The target was a CoA-binding protein.

Target sequence: MIMKFISTADSHLSSKNIAVAGVSKDLAKFGGKVFKNLKKRGYNVYPVNPKIEIFEGQKCFANIKDLPEDVELLVCVTPPSITEKLVKEAVDKGIKQIWLQPGAESQRAIELCEENEVSVLFNTCIMMNF

Starting nanobody, numbered sequentially along the chain: QVQLQESGGGLVQAGESLRLSCAASGGISSIKVMGWFRQAPGKEREFVASITRRGYANYAMDFVKGRFTISRDNSKNTLYLQMNSLKPEDTAVYYCAAADNYLRGNRPEGWDYWGQGTQVTVSS

Predicted complex (target, then binder):
Amino acid sequence: MIMKFISTADSHLSSKNIAVAGVSKDLAKFGGKVFKNLKKRGYNVYPVNPKIEIFEGQKCFANIKDLPEDVELLVCVTPPSITEKLVKEAVDKGIKQIWLQPGAESQRAIELCEENEVSVLFNTCIMMNF
Amino acid sequence: QVQLQESGGGLVQAGESLRLSCAASGGISSIKVMGWFRQAPGKEREFVASITRRGYANYAMDFVKGRFTISRDNSKNTLYLQMNSLKPEDTAVYYCAAADNYLRGNRPEGWDYWGQGTQVTVSS
């Protein structure tokens, strides 16, 4: 059936288990806002930040390799150079869906996704795609 | 060098569908992203949708809400926009665009190549 296409955003948002990298205790920053928004919407969300042990009452992971194997989508809310490192780790772990928040995009990170058949979104905010 | 040619525009009634096509030719190997913009009379050119070579699509949130689908056929170097449930507010000139890098954003200024546009008119 080619009359109806599922958008890349719809595919990402049909995930159940999401990792959010770049969470921050600073409530003015978007990493925490994205994390909380997704939890409120009913997703199972894993926070990632190597400088945080506990975030919003749950274990915060220091890196991508230690994430549960059920993670389907990685959302990056990180500076571009950090995003590149996280995307390399995510590709190596076999994560197939990556959402780069505005300000997190890197040309090289997107190239890595395209080269490795990882579904990538960029230039759009996940919170605005519901 | 890169040339983009739209087709498929026209006059339709509200609720009907149209499929726009954009044929790309020339030095297209550098193209990273293709997309559609539109411009209603007296308005700025606004982003509609974009798609990467692997088919990863991004849509404008505020007016495409499940009605439009972007796709591409890499074997034919052709970009498509399927527009369903058309409304009079969708009346505009639709432009095919392409960019050599992923970081162009959703504003027209960041896009490298443009077609001449195709008119879509939706009557009530």

All structures and outcomes here were computed from models of the binding interface, not measured.

The first variant changed the nanobody's tyrosine 56 and tyrosine 59, both in CDR2, to phenylalanine, and it was predicted to bind more weakly. Phe56 still lay against the target's Glu114, Val118 and Ser119, but Phe59 lost the tyrosine's contact with target Ser7. That suggested a role for the hydroxyl at 59, although neither mutation was tested alone. The starting design remained the template.

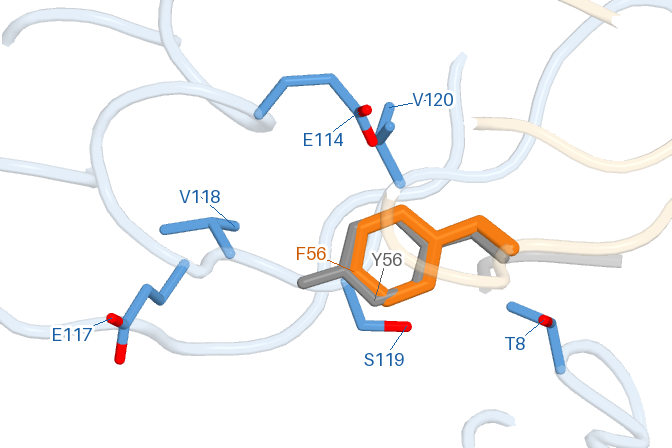
Tyrosine 56 to phenylalanine near target Glu114, Val118 and Ser119, with the old side chain gray, the new one orange and target residues blue. These views use one predicted model apiece and draw its polar contacts as dashes; only those that persist from model to model count as bonds in the text.

In CDR3, arginine 104 to leucine with asparagine 106 to serine greatly reduced predicted binding. Arg104 had only grazed the target's Phe122 and Asn123, while Asn106 had hydrogen-bonded to the Asn123 backbone. The variant could not be placed reliably on the target. A shorter serine may have fallen short of that backbone, or the loop may have needed its arginine.

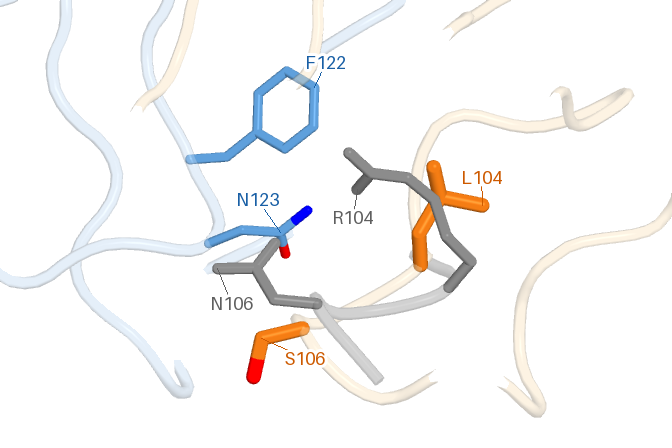
Arginine 104 to leucine and asparagine 106 to serine beside target Phe122 and Asn123.

With only leucine 103 to aspartate, the nanobody was predicted to bind far more weakly. This CDR3 leucine had rested against the target's Glu105 and Gln107, and without it no dependable binding mode emerged. Aspartate probably hurt by removing nonpolar surface and putting a negative charge beside a glutamate.

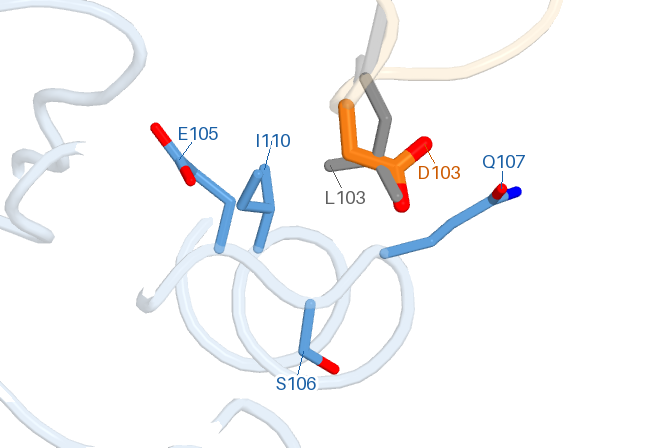
Leucine 103 to aspartate near target Glu105 and Gln107.

Next door, tyrosine 102 to aspartate also cut predicted binding sharply. The tyrosine had covered the target's Gln107, Ile110 and Phe122, while its backbone hydrogen-bonded to Gln107 and Asn123. The variant's placement was uncertain, but a small charged group would be a poor substitute for a ring on that partly hydrophobic patch.

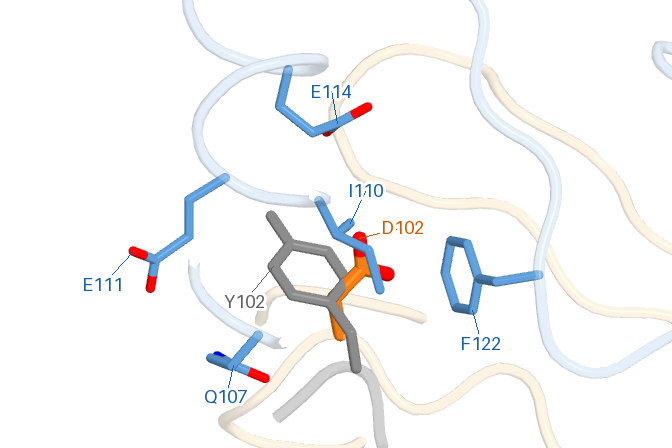
Tyrosine 102 to aspartate, overlaid on the template's pose, near target Gln107, Ile110 and Phe122.

Isoleucine 51 to leucine and alanine 57 to serine, both in CDR2, improved predicted binding. Position 51 made no lasting target contact with either side chain. Ser57 kept alanine's backbone hydrogen bond to the target's Thr8 and added bonds to that threonine's backbone and side chain. The new hydroxyl was the likelier source of the gain, though it was not isolated. The nanobody's Thr52 lost some packing against target Glu114, and this variant became the template.

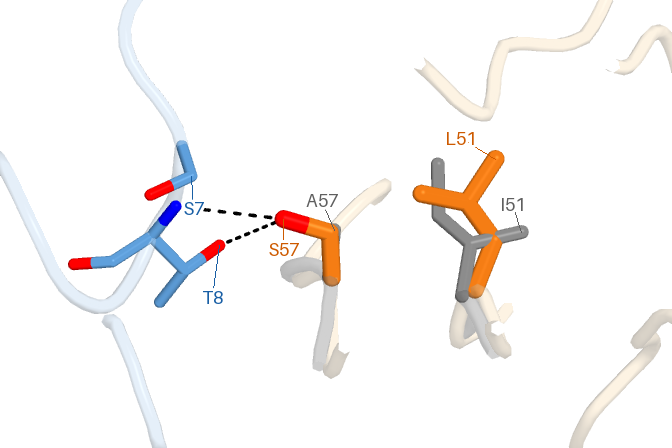
Alanine 57 to serine and isoleucine 51 to leucine, with target Ser7 and Thr8.

Combining arginine 54 to lysine with tyrosine 56 to isoleucine gave a variant predicted to bind much more weakly, with no trustworthy pose. In CDR2, Arg54 had formed a salt bridge with the target's Glu117 and hydrogen bonds with Glu114, and Tyr56 had spanned Glu114 and the stretch from Val118 to Val120. Lysine kept the charge but offered fewer hydrogen-bonding options, and isoleucine lacked the broad ring. Either could have been responsible.

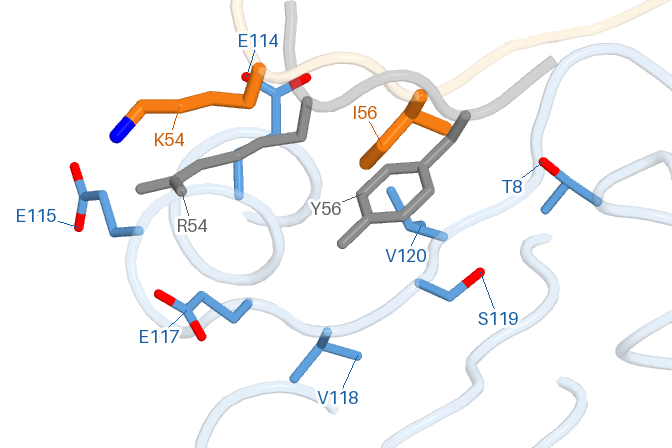
Arginine 54 to lysine and tyrosine 56 to isoleucine near target Glu114, Glu117 and Val118 to Val120.

Predicted binding fell steeply with serine 57 to arginine, tyrosine 102 to phenylalanine and leucine 103 to serine. These disturbed Ser57's bonds to target Thr8, Tyr102's footprint (now reaching target Glu111 and Glu114), and Leu103's contact with target Glu105 through Gln107. With both loops altered and no convincing complex, the loss could not be assigned.

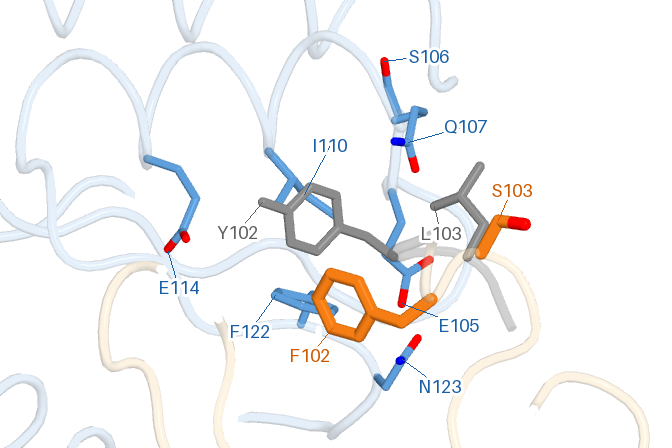
Tyrosine 102 to phenylalanine and leucine 103 to serine, overlaid on the template's pose, near target Glu105, Gln107, Ile110 and Phe122.

A single CDR3 mutation, glycine 105 to leucine, was predicted to make the nanobody bind more tightly. Glycine had only brushed the target's Asn123, whereas Leu105 hydrogen-bonded to it through its own backbone. The nanobody's Asn106 traded its hydrogen bond for packing against Asn123, Thr52 regained its packing with target Glu114, and Leu103 slipped off target Ser106. Because the new bond came from the main chain, leucine may have helped by steadying a flexible loop. This became the template.

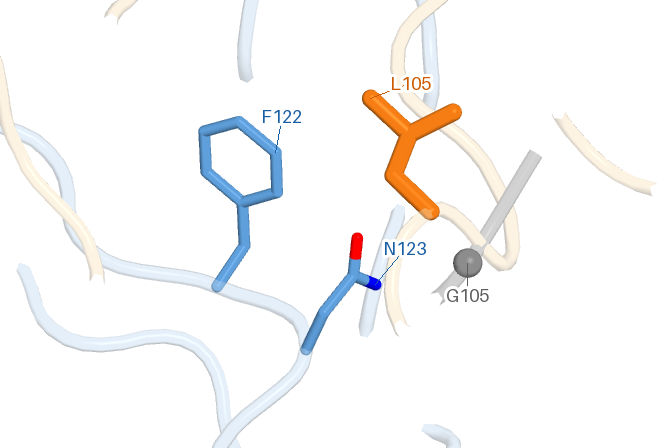
Glycine 105 to leucine beside target Phe122 and Asn123.

Tyrosine 56 to methionine with asparagine 101 to histidine left predicted binding essentially unchanged. Met56 kept the target's Ser119 but lost Glu114 and Val118, and His101 in CDR3 merely skimmed target Gln107, as asparagine had. Elsewhere, Leu103 regained target Ser106 and Thr52 lost its packing against Glu114. A ring at 56 therefore seemed dispensable in this pairing, but the mutations were not kept.

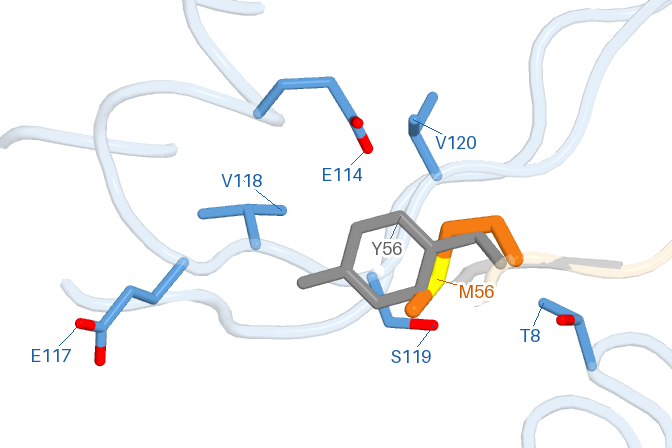
Tyrosine 56 to methionine near target Glu114, Val118 and Ser119.

Arginine 104 to asparagine plus leucine 105 to arginine was predicted to bind far more weakly. Arg104 had been at the fringe of target Asn123, Leu105 had bonded to it through the backbone, and the variant had no reliable pose. Both variants that removed Arg104 fared badly, hinting at a role in shaping the loop, but each carried another mutation.

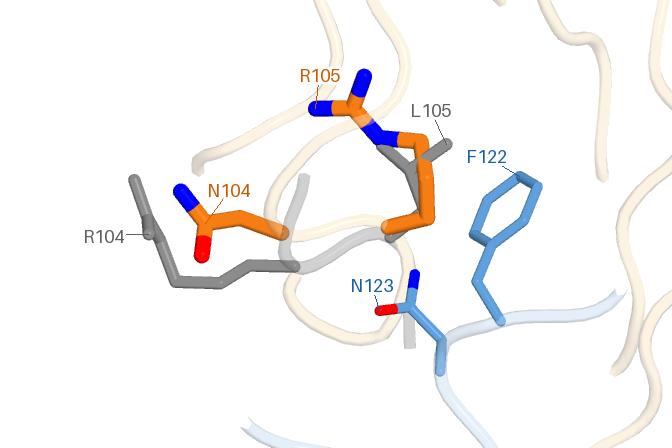
Arginine 104 to asparagine and leucine 105 to arginine beside target Phe122 and Asn123.

Glycine 55 to aspartate, tyrosine 56 to lysine and tyrosine 102 to leucine together reduced predicted binding severely. Gly55 had sat lightly against target Thr8, while the tyrosines had covered the patches around target Val118 and Ile110. The modelled complex was too uncertain to read. Losing both rings was a plausible cause, as was restricting the CDR2 backbone at its glycine.

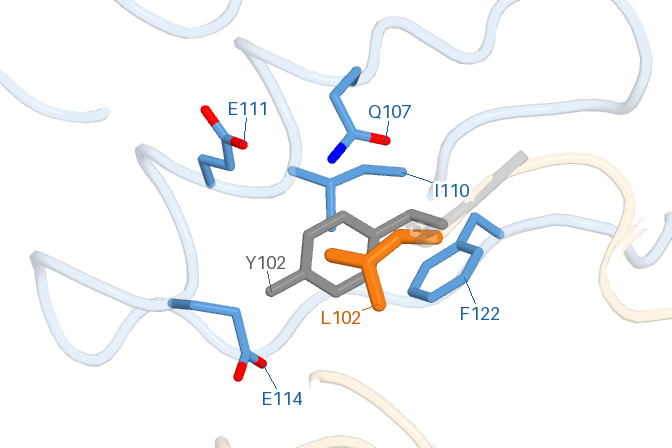
Tyrosine 102 to leucine, overlaid on the template's pose, near target Gln107, Ile110 and Phe122.

Within CDR2, arginine 53 to lysine, serine 57 to arginine and tyrosine 59 to glutamine gave much weaker predicted binding and no credible placement. Arg53 had hardly reached the target's Glu114, but Ser57 had bonded to Thr8 and Tyr59 had leaned on Ser7. Arginine may have been too long for position 57, although it was never tried alone.

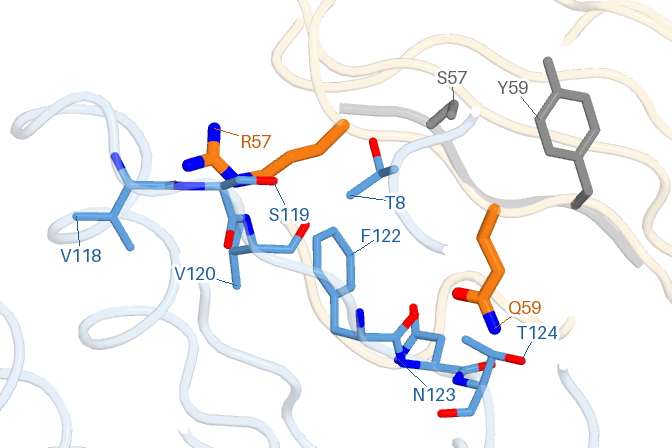
Serine 57 to arginine and tyrosine 59 to glutamine, overlaid on the template's pose, with target Thr8, Val120 and Phe122.

Leucine 103 to glutamate, on its own, greatly reduced predicted binding. Glu103 lost the target's Glu105 and kept only a glancing contact with Gln107, and the neighboring Tyr102 lost target Glu114. A new salt bridge from the nanobody's Lys32 to target Glu111 and a contact between Leu105 and target Phe122 did not compensate. As with aspartate, charge repulsion and lost packing were the likely causes.

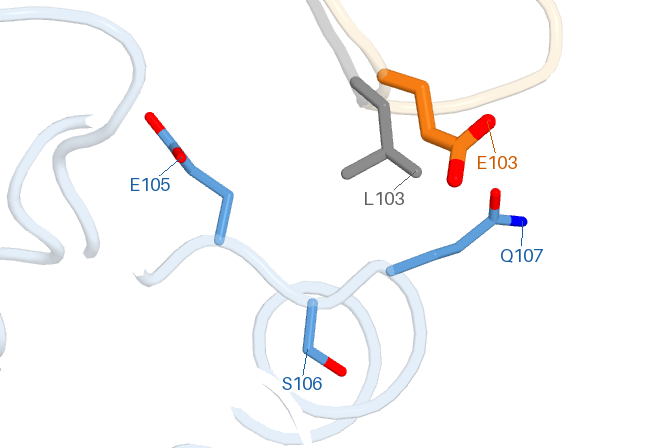
Leucine 103 to glutamate near target Glu105, Ser106 and Gln107.

Changing threonine 52 to alanine produced a nanobody predicted to bind far more weakly. This CDR2 threonine had hydrogen-bonded to the target's Glu114 and nestled against it and Phe122, while alanine scarcely reached Glu114. The nanobody shifted, so Arg54 lost its salt bridge to target Glu117, Tyr56 exchanged Val118 for Glu117, and Ser57 picked up Val120. Thr52 apparently held the whole loop in register.

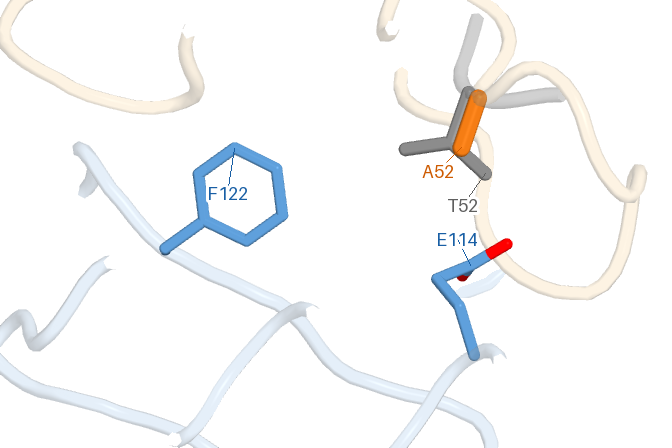
Threonine 52 to alanine near target Glu114 and Phe122.

Predicted binding dropped heavily with tyrosine 59 to glycine and leucine 103 to phenylalanine, and no dependable pose was found. Glycine removed the side chain that had met target Ser7, while phenylalanine may have been too bulky beside target Glu105 and Gln107. Their effects could not be separated.

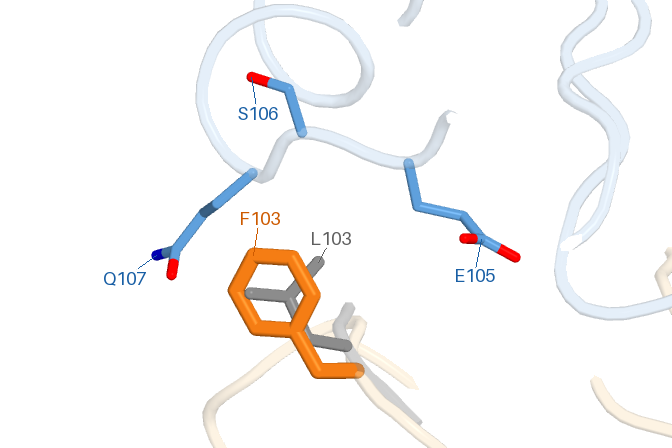
Leucine 103 to phenylalanine near target Glu105, Ser106 and Gln107.

Tyrosine 56 to tryptophan, serine 57 to asparagine and asparagine 101 to tyrosine together improved predicted binding. Trp56 kept the target's Val118 and Ser119, reached Thr8, and hydrogen-bonded to Glu114 and the Val118 backbone. Asn57 preserved the bonds to target Thr8 and added contact with Ser7. Tyr101 settled against target Gln107, which asparagine had only grazed, although Tyr102 lost Glu114. Each larger side chain added contact, so none could take sole credit, and all were kept.

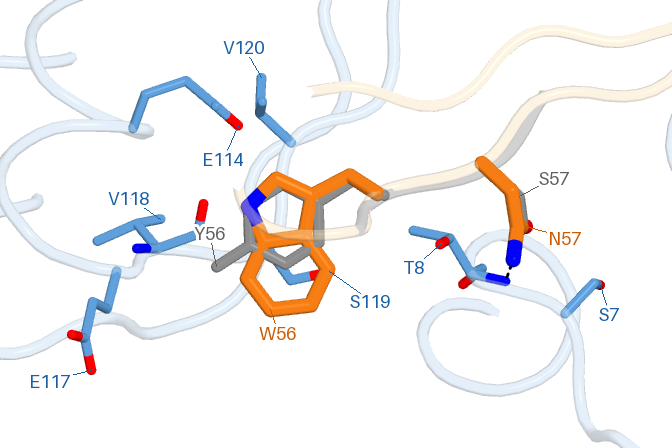
Tyrosine 56 to tryptophan and serine 57 to asparagine near target Ser7, Thr8, Glu114, Val118 and Ser119.

That variant was the best overall. Carrying Leu51, Trp56, Asn57, Tyr101 and Leu105, it had a confidently modelled interface and was predicted to bind far more tightly than the starting design.

Final sequence: QVQLQESGGGLVQAGESLRLSCAASGGISSIKVMGWFRQAPGKEREFVASLTRRGWNNYAMDFVKGRFTISRDNSKNTLYLQMNSLKPEDTAVYYCAAADYYLRLNRPEGWDYWGQGTQVTVSS

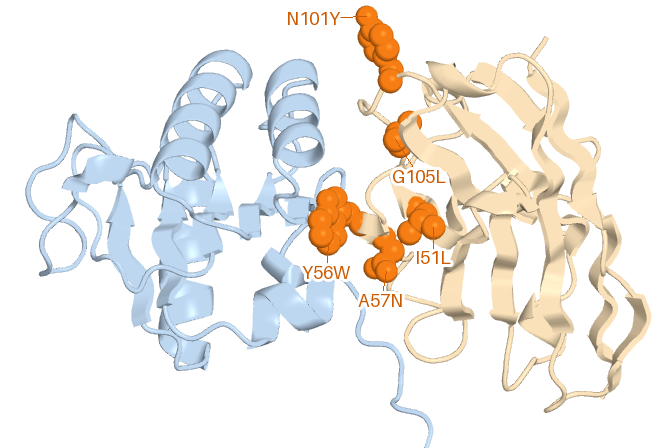
The final complex, with the target pale blue, the nanobody pale orange and side chains that differ from the start as orange spheres.

In CDR2, the predictions favored Thr52 hydrogen-bonded to the target's Glu114, with Arg54 paired to Glu117. The best design had tryptophan at 56 against target Val118 and Ser119, a compact polar side chain at 57 for Thr8, and tyrosine at 59 by Ser7. In CDR3, they favored Tyr102 over target Ile110 and Phe122, Leu103 and possibly Tyr101 against Gln107, and leucine rather than glycine at 105 beside Asn123.

The clearest things to avoid were aspartate at 102, either acidic residue at 103 and alanine at 52, each of which sharply reduced predicted binding by itself. Arginine at 57 and replacement of Arg54 or Arg104 also looked unfavorable, but were only tried alongside other mutations.